The target was the translation repressor RelE from Pseudomonadota, or possibly one domain of it. Its binding site spanned helix, loop and strand, with charged side chains beside a hydrophobic patch.

Target sequence: MRLRWTADAVRDRDAIYDYVEARSPRAAIRLDTLFSQRAADLSRLPAMGRPGRVPGTRELIAHRNYILVYDLTDTDVRILRLLHAARLWPPQERR

Starting nanobody (VHH) sequence: EVQLVESGGGLVQPGGSLTLSCAASGFTVSTYLMAWYRQAPGKKRELVAGINSFDFTVYDDSVKGRFTISRDNAKNSVYLQMNSLRAEDTAVYYCARLNRGVRGDLKDVWGQGTLVTVSS

In silico complex, binder last:
């Protein structure tokens, strides 16, 4: 299947990269490479993730602290978000 | 030289168990997407189980709860534990390193296969 990163997912990925790079440029590169590899796994084995918390989505743990949120079309694996595991998902009413 | 060699196939009764092994050389299994496929006579090769470099797994619905894929990084090997075997599990089983579509000169790597026969 074709792998696509949505604009939201690209923004998530970039934000994580910048955050980690400020502490360790080497760790940022390693982590970003790992995210790319985990997303690429789904192009070959799209069912590797679990049914997601949002109906119609799936989730794959990409790292101990990070989750890929994705969905499937007939032809595409679409990476919707890349989230820190402690972050609330789906978005809820604020306090 | 990149190579995968399967072993552990054989004849087993329904309800029995087998462990398949896949020894890899020329690369490190822990960094790749690895899978077991099977092909029964007259059928297409189909996915049985997969394991990624983060140890997450996927199984075909027909084998869930009966088969377990695992990896031993020290032995550079991948395994398929097959329990509660059924006649429909009879096939040649192949180990594969799946290309994730990075470059056109990288292809899936396959072993030669190991035959599993489940019969009374």
């Amino acid at each position: 299947m074709r792998l696509r990163w949505t604009a939201d997912a690209v923004r998530d990925r970039d934000a994580i990269y910048d955050y980690v790079e400020a502490r360790s440029p080497r760790a940022a590169i390693r982590l970003d490479t790992l995210f790319s590899q985990r997303a690429a796994d789904l192009s070959r084995l799209p069912a590797m993730g679990r049914p997601g918390r949002v109906p119609g989505t799936r989730e794959l743990i990409a790292h101990r602290n990070y989750i890929l949120v994705y969905d499937l079309t007939d032809t595409d694996v679409r990476i919707l978000r890349l989230l820190h595991a402690a972050r609330l998902w789906p978005p809820q009413e604020r306090r | 030289e990149v190579q995968l060699v399967e072993s552990g196939g054989g004849l087993v009764q329904p309800g029995g168990s087998l462990t398949l092994s896949c020894a890899a050389s020329g690369f490190t299994v822990s960094t790749y997407l690895m899978a077991w496929y099977r092909q029964a006579p007259g059928k297409k090769r189909e996915l049985v189980a997969g394991i990624n470099s983060f140890d997450f797994t996927v199984y075909d619905d027909s084998v869930k709860g009966r088969f377990t894929i695992s990896r031993d990084n020290a032995k550079n090997s991948v395994y398929l534990q097959m329990n509660s075997l059924r006649a429909e599990d009879t096939a040649v089983y192949y180990c594969a390193r799946l290309n994730r579509g990075v470059r056109g000169d990288l292809k899936d790597v396959w072993g030669q296969g190991t035959l599993v026969t489940v019969s009374s």

Residues were numbered sequentially along each chain, not by an antibody scheme. The target contributed Arg38, Asp41 and Arg44 from helix, Leu60 to His63 from strand, and Leu45, Ala47, Met48 and Arg64 from loops. All structures and effects on binding were computed rather than measured. Each candidate was made from, and compared with, the current lead, initially the starting nanobody.

The first candidate, D108W, replaced the binder's CDR3 residue Asp108, which formed a salt bridge with target Arg44. Against the current lead, it was predicted to bind far more weakly. No reliable binding mode emerged, possibly because a bulky, neutral indole could not supply the lost charge pairing.

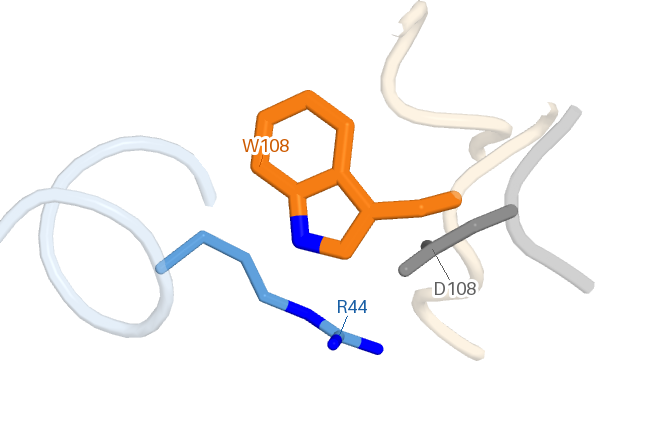
D108W beside target Arg44, with the old side chain in gray, the new one in orange and the target in blue. In every panel, a dashed line is a polar contact in that particular model; some don't hold up in repeat predictions, and the text doesn't count them.

N52H altered Asp41's partner in CDR2: binder Asn52 hydrogen-bonded to that target residue and rested against target Met48. Modelled binding was far weaker than for the current lead. The complex could not be placed with confidence, and the larger, more rigid imidazole may have been unable to reproduce the amide's bonding geometry.

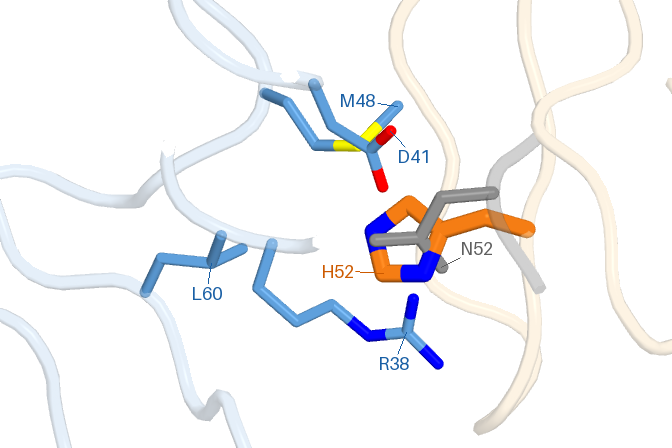
N52H with target Arg38, Asp41, Met48 and Leu60.

D108Y put tyrosine in place of the aspartate paired with target Arg44. The swap was expected to weaken binding greatly. As with tryptophan, no dependable pose was found, suggesting that a polar hydroxyl did not make an aromatic ring a substitute for the carboxylate.

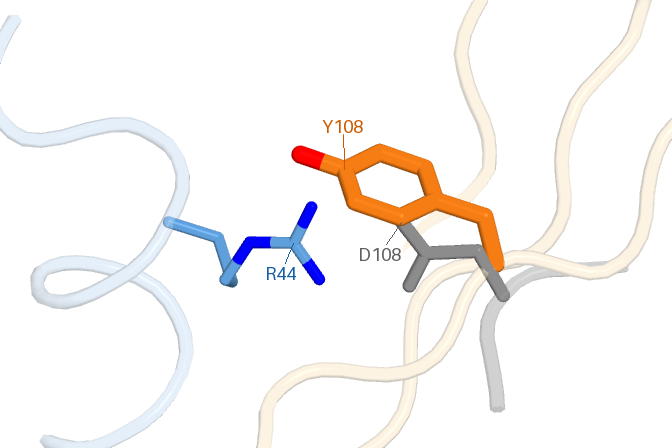
D108Y laid onto the earlier design's pose, with target Arg44.

S53Q lengthened CDR2 Ser53, a hydrogen-bond partner of target Arg38. This candidate was notable for a severe predicted impairment of binding. Its placement was uncertain, but glutamine may have carried its polar group too far out for a bond made at serine's short reach.

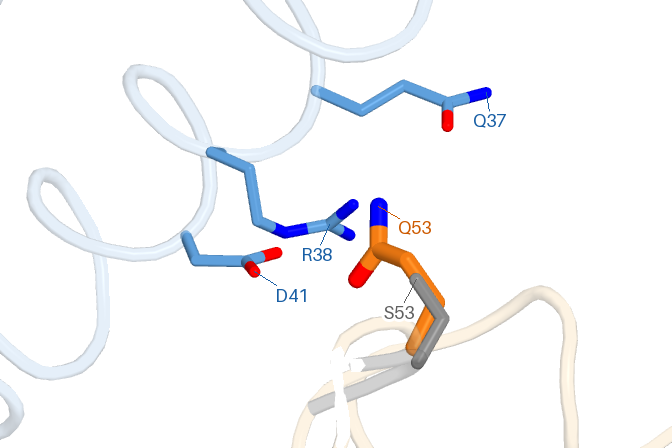
S53Q laid onto the earlier design's pose, with target Gln37, Arg38 and Asp41.

D108K reversed the charge on the binder's side of the salt bridge to target Arg44. Compared with the current lead, it showed a large loss of computed affinity. No convincing complex formed in the model. Lysine could have repelled the arginine, although the simplest explanation for all three swaps here was loss of the negative charge.

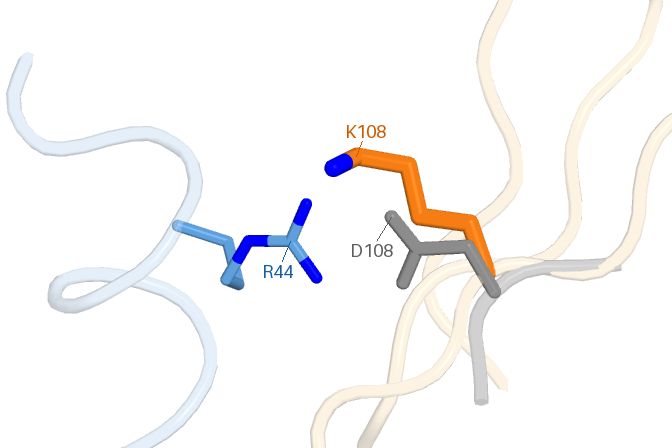
D108K laid onto the earlier design's pose, with target Arg44.

F56N exchanged CDR2 Phe56, which lay against target Leu60 and Ile61, for a small amide. The variant was predicted to bind more tightly and became the current lead. Asn56 kept contact with target Leu60, reached Met48 and hydrogen-bonded to the backbone of Ile61. An exposed strand backbone offers polar groups that a phenyl ring cannot satisfy, so the new bond plausibly explained the gain.

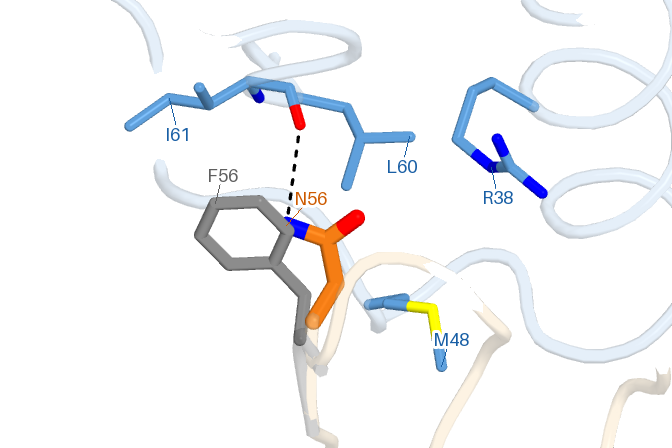
F56N with target Arg38, Met48, Leu60 and Ile61.

G50Y+F54I+N99I+R100K changed two binder loops. In CDR2, Gly50 grazed target Leu45 and Met48, and Phe54 covered target Ile61, Ala62 and His63. In CDR3, Asn99 made a backbone hydrogen bond with target Arg44, while Arg100 touched target Ala40, formed a salt bridge with Asp41 and lay near Arg38. Relative to the current lead, predicted binding was far weaker. The pose was unresolved. Crowding at position 50 or loss of the Phe54 ring could have contributed, but no single swap could be blamed.

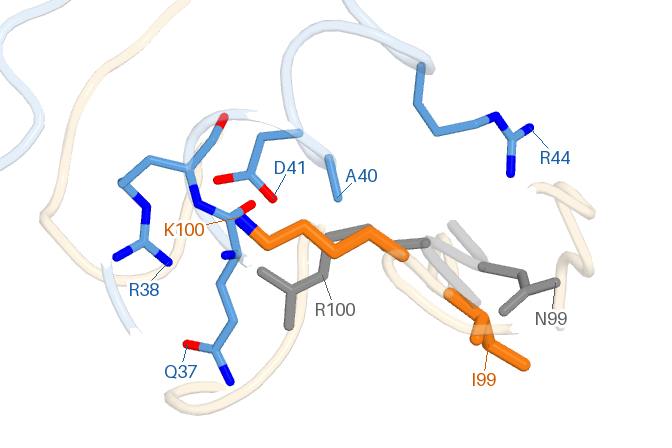
R100K and N99I laid onto the earlier design's pose, with target Gln37, Arg38, Ala40, Asp41 and Arg44.

L98V shortened CDR3 Leu98, which sat against target Arg44 and Leu45. It was expected to weaken binding. Val98 still met target Arg44 but no longer Leu45. Elsewhere, binder Leu33 lost target Arg44 and binder Phe54 lost target Ala62, while binder Arg100 gained packing against target Gln37 and a hydrogen bond to its backbone. Valine was probably too short to reach the hydrophobic patch.

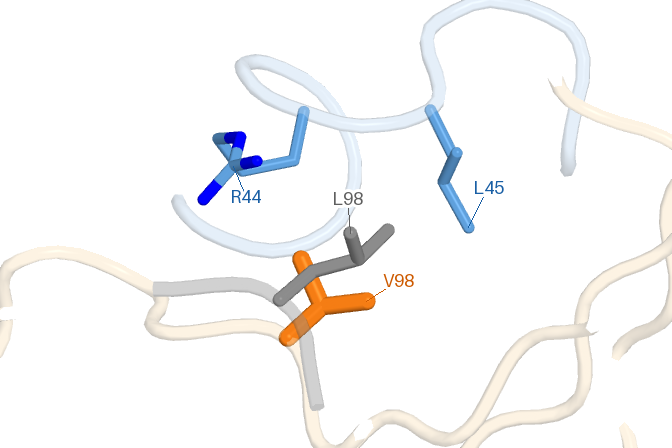
L98V with target Arg44 and Leu45.

L33T+T57K+V58L+L98I involved all three CDRs. Binder Leu33 contacted target Asp41, Arg44, Leu45 and Met48, and binder Thr57 brushed Met48. Binder Val58 lay over target Leu45, Ala47 and Met48, and binder Leu98 over Arg44 and Leu45. The candidate stood out for sharply impaired binding in the model. It had no trustworthy pose, perhaps because three side chains around target Leu45 were reshaped at once, though their effects could not be separated.

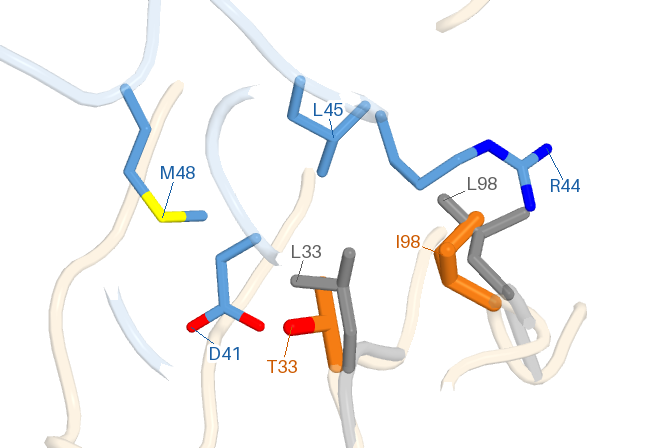
L33T and L98I laid onto the earlier design's pose, with target Asp41, Arg44, Leu45 and Met48.

G50M+N52V+S53W+N99Q replaced binder Gly50, at the edge of target Leu45 and Met48, along with binder Asn52, Ser53 and Asn99, hydrogen-bonded respectively to target Asp41, Arg38 and Arg44. Beside the current lead, it showed a large drop in predicted affinity. No pose was well supported. Removing two small polar CDR2 side chains while adding bulk was a likely cause, consistent with N52H and S53Q.

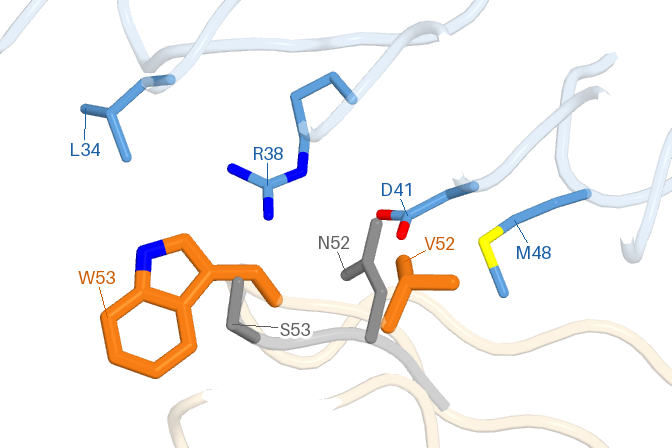
N52V and S53W laid onto the earlier design's pose, with target Leu34, Arg38, Asp41 and Met48.

R100P removed the CDR3 arginine that touched target Ala40 and paired with Asp41, close to the like charge of target Arg38. This variant was computed to bind more tightly and became the current lead. Pro100 only skimmed target Ala40, Asp41 and Arg44, so added contact did not explain the gain. Relief of repulsion from Arg38, or a stiffer loop, may have outweighed the lost salt bridge.

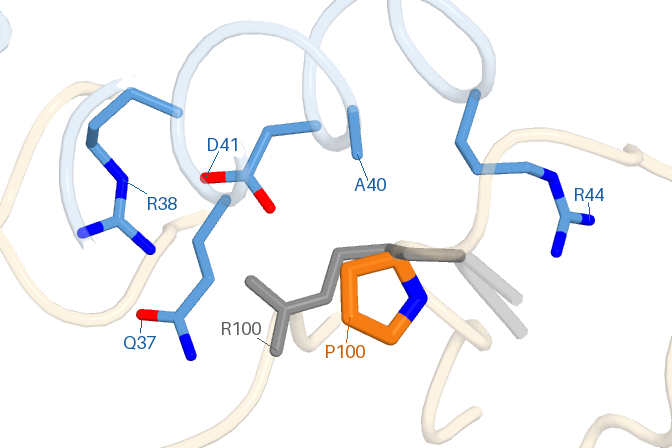
R100P with target Gln37, Arg38, Ala40, Asp41 and Arg44.

N52K placed a positive charge at binder Asn52, which still bonded to target Asp41 and touched Met48. Predicted binding was far weaker than for the current lead. The model settled on no reliable arrangement. Although lysine could in principle pair with aspartate, this position appeared to depend on the size and geometry of asparagine.

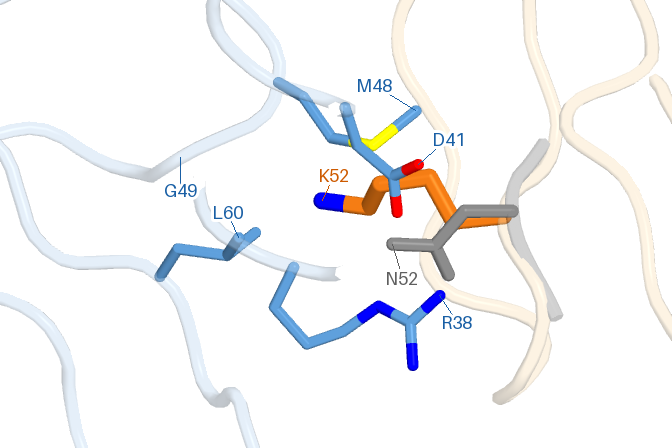
N52K laid onto the earlier design's pose, with target Arg38, Asp41, Met48, Gly49 and Leu60.

T57I+N99S+P100T+G101D combined one CDR2 swap with three in CDR3. Binder Thr57 lightly touched target Met48, and binder Pro100 skimmed target Ala40, Asp41 and Arg44. Binder Asn99 and Gly101 made backbone hydrogen bonds with target Arg44 and Ser43, respectively. The combination was expected to improve binding, and all four swaps entered the current lead. Ile57 remained marginal, Ser99 kept the backbone bond, Thr100 grazed target Arg44 and Asp101 made no lasting contact. Binder Leu106 newly settled against target Arg44, so a rearranged CDR3 may have helped, but no individual swap could be credited.

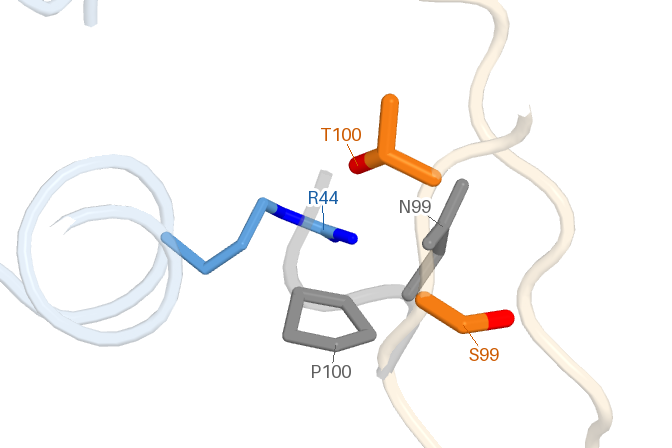
P100T and N99S with target Arg44, the old binder laid onto the new pose.

N56E introduced an acid at binder Asn56, which contacted target Met48 and Leu60 and bonded to the Ile61 backbone. The swap was instructive because it greatly impaired predicted binding. Glu56 retained both packing contacts but lost the hydrogen bond, while binder Phe54 gained contact with target Arg38. Unlike an amide, a carboxylate cannot donate a hydrogen bond, which supported the inference that this bond favored asparagine over both glutamate and phenylalanine.

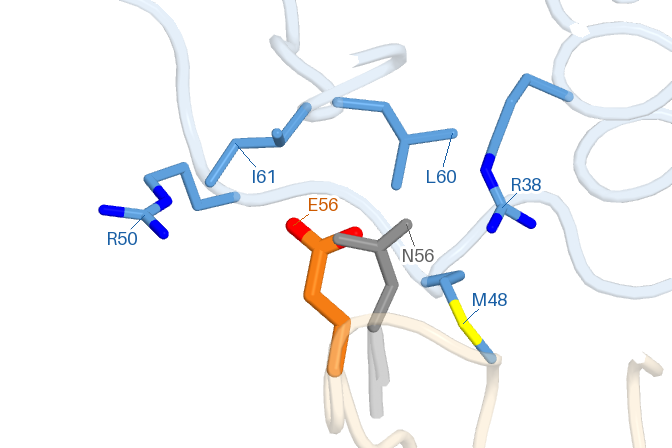
N56E with target Arg38, Met48, Arg50, Leu60 and Ile61.

T100R returned arginine to the CDR3 position where threonine grazed target Arg44. Compared with the current lead, the candidate showed essentially no change in predicted affinity and was not retained. Arg100 lay near the like charge of target Arg44 and did not regain its salt bridge. Arginine was thus not always costly here, and its effect probably depended on the surrounding loop.

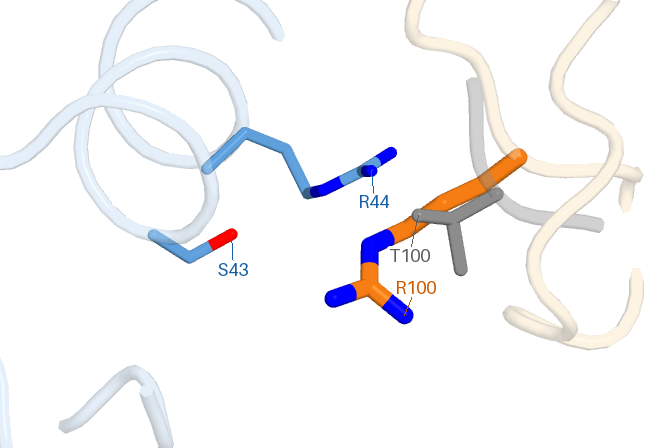
T100R with target Ser43 and Arg44.

I51L+N52R+F54S+L106E altered CDR2 and CDR3. Binder Ile51 brushed target Met48, and binder Asn52 engaged target Asp41 and Met48. Binder Phe54 covered target Ile61, His63 and Arg64, and binder Leu106 leaned on target Arg44. The variant was predicted to bind far more weakly than the current lead. It adopted a different pose in which none of the new residues held a stable contact, possibly because several anchors at the original site were removed together.

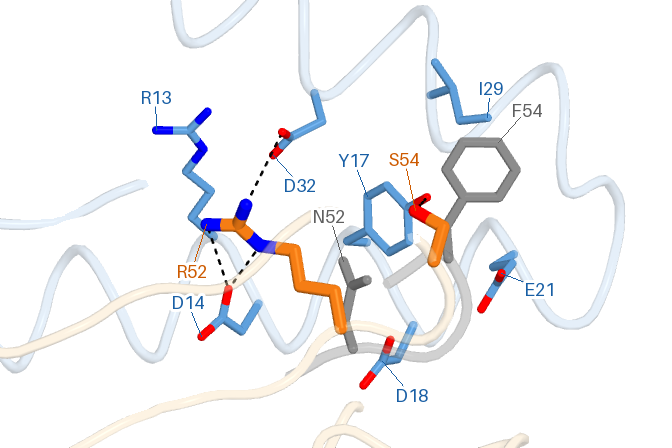
N52R and F54S with target Arg13, Asp14, Tyr17, Asp18, Glu21, Ile29 and Asp32, the old binder laid onto the new pose.

T31D added a negative charge at CDR1 Thr31, which had no persistent target contact. It was expected to leave binding about the same, and the current lead was kept. Asp31 only just reached target Gln37 and was probably too peripheral to matter.

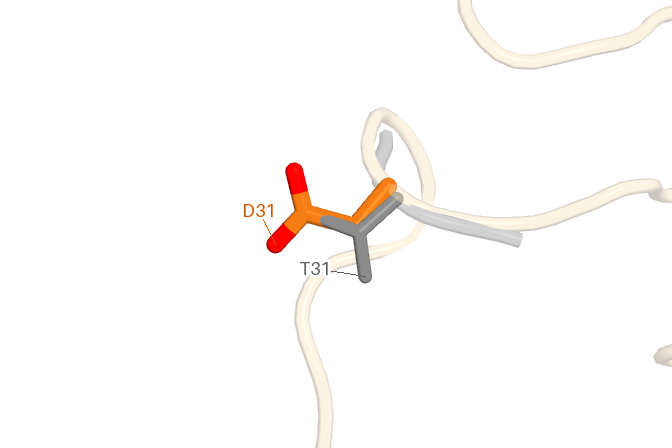
T31D, with no target residue close enough to be drawn.

The best design overall was the candidate produced by T57I+N99S+P100T+G101D. It differed from the starting nanobody by F56N+T57I+N99S+R100T+G101D and was predicted to bind far better, through a confidently modelled interface.

Final sequence: EVQLVESGGGLVQPGGSLTLSCAASGFTVSTYLMAWYRQAPGKKRELVAGINSFDNIVYDDSVKGRFTISRDNAKNSVYLQMNSLRAEDTAVYYCARLSTDVRGDLKDVWGQGTLVTVSS

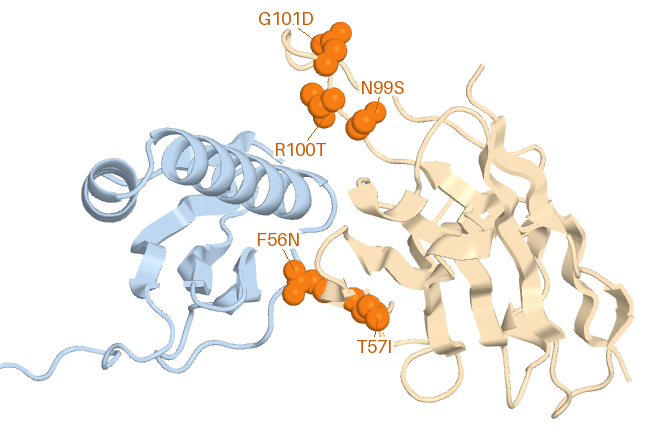
The final complex, with the target in pale blue, the binder in pale orange and side chains that differ from the start as orange spheres.

Overall, the predictions favored a binder with compact polar side chains around a hydrophobic center. On the polar side, they favored Asp108 opposite target Arg44, Asn52 opposite target Asp41, Ser53 opposite target Arg38, and Asn56 at the backbone of target Ile61. Binder Leu33, Val58, Leu98 and framework Leu47 supplied aliphatic packing around target Leu45, with leucine preferred to valine at position 98. Binder Phe54 covered the target strand and binder Leu106 met target Arg44, although neither was tested alone. Binder positions 31, 57 and 99 to 101 tolerated change, with both asparagine and serine at 99 preserving the backbone bond to target Arg44. The predictions disfavored aromatic or positive side chains at 108, larger ones at 52 and 53, glutamate at 56, and reshaping several central hydrophobic contacts at once.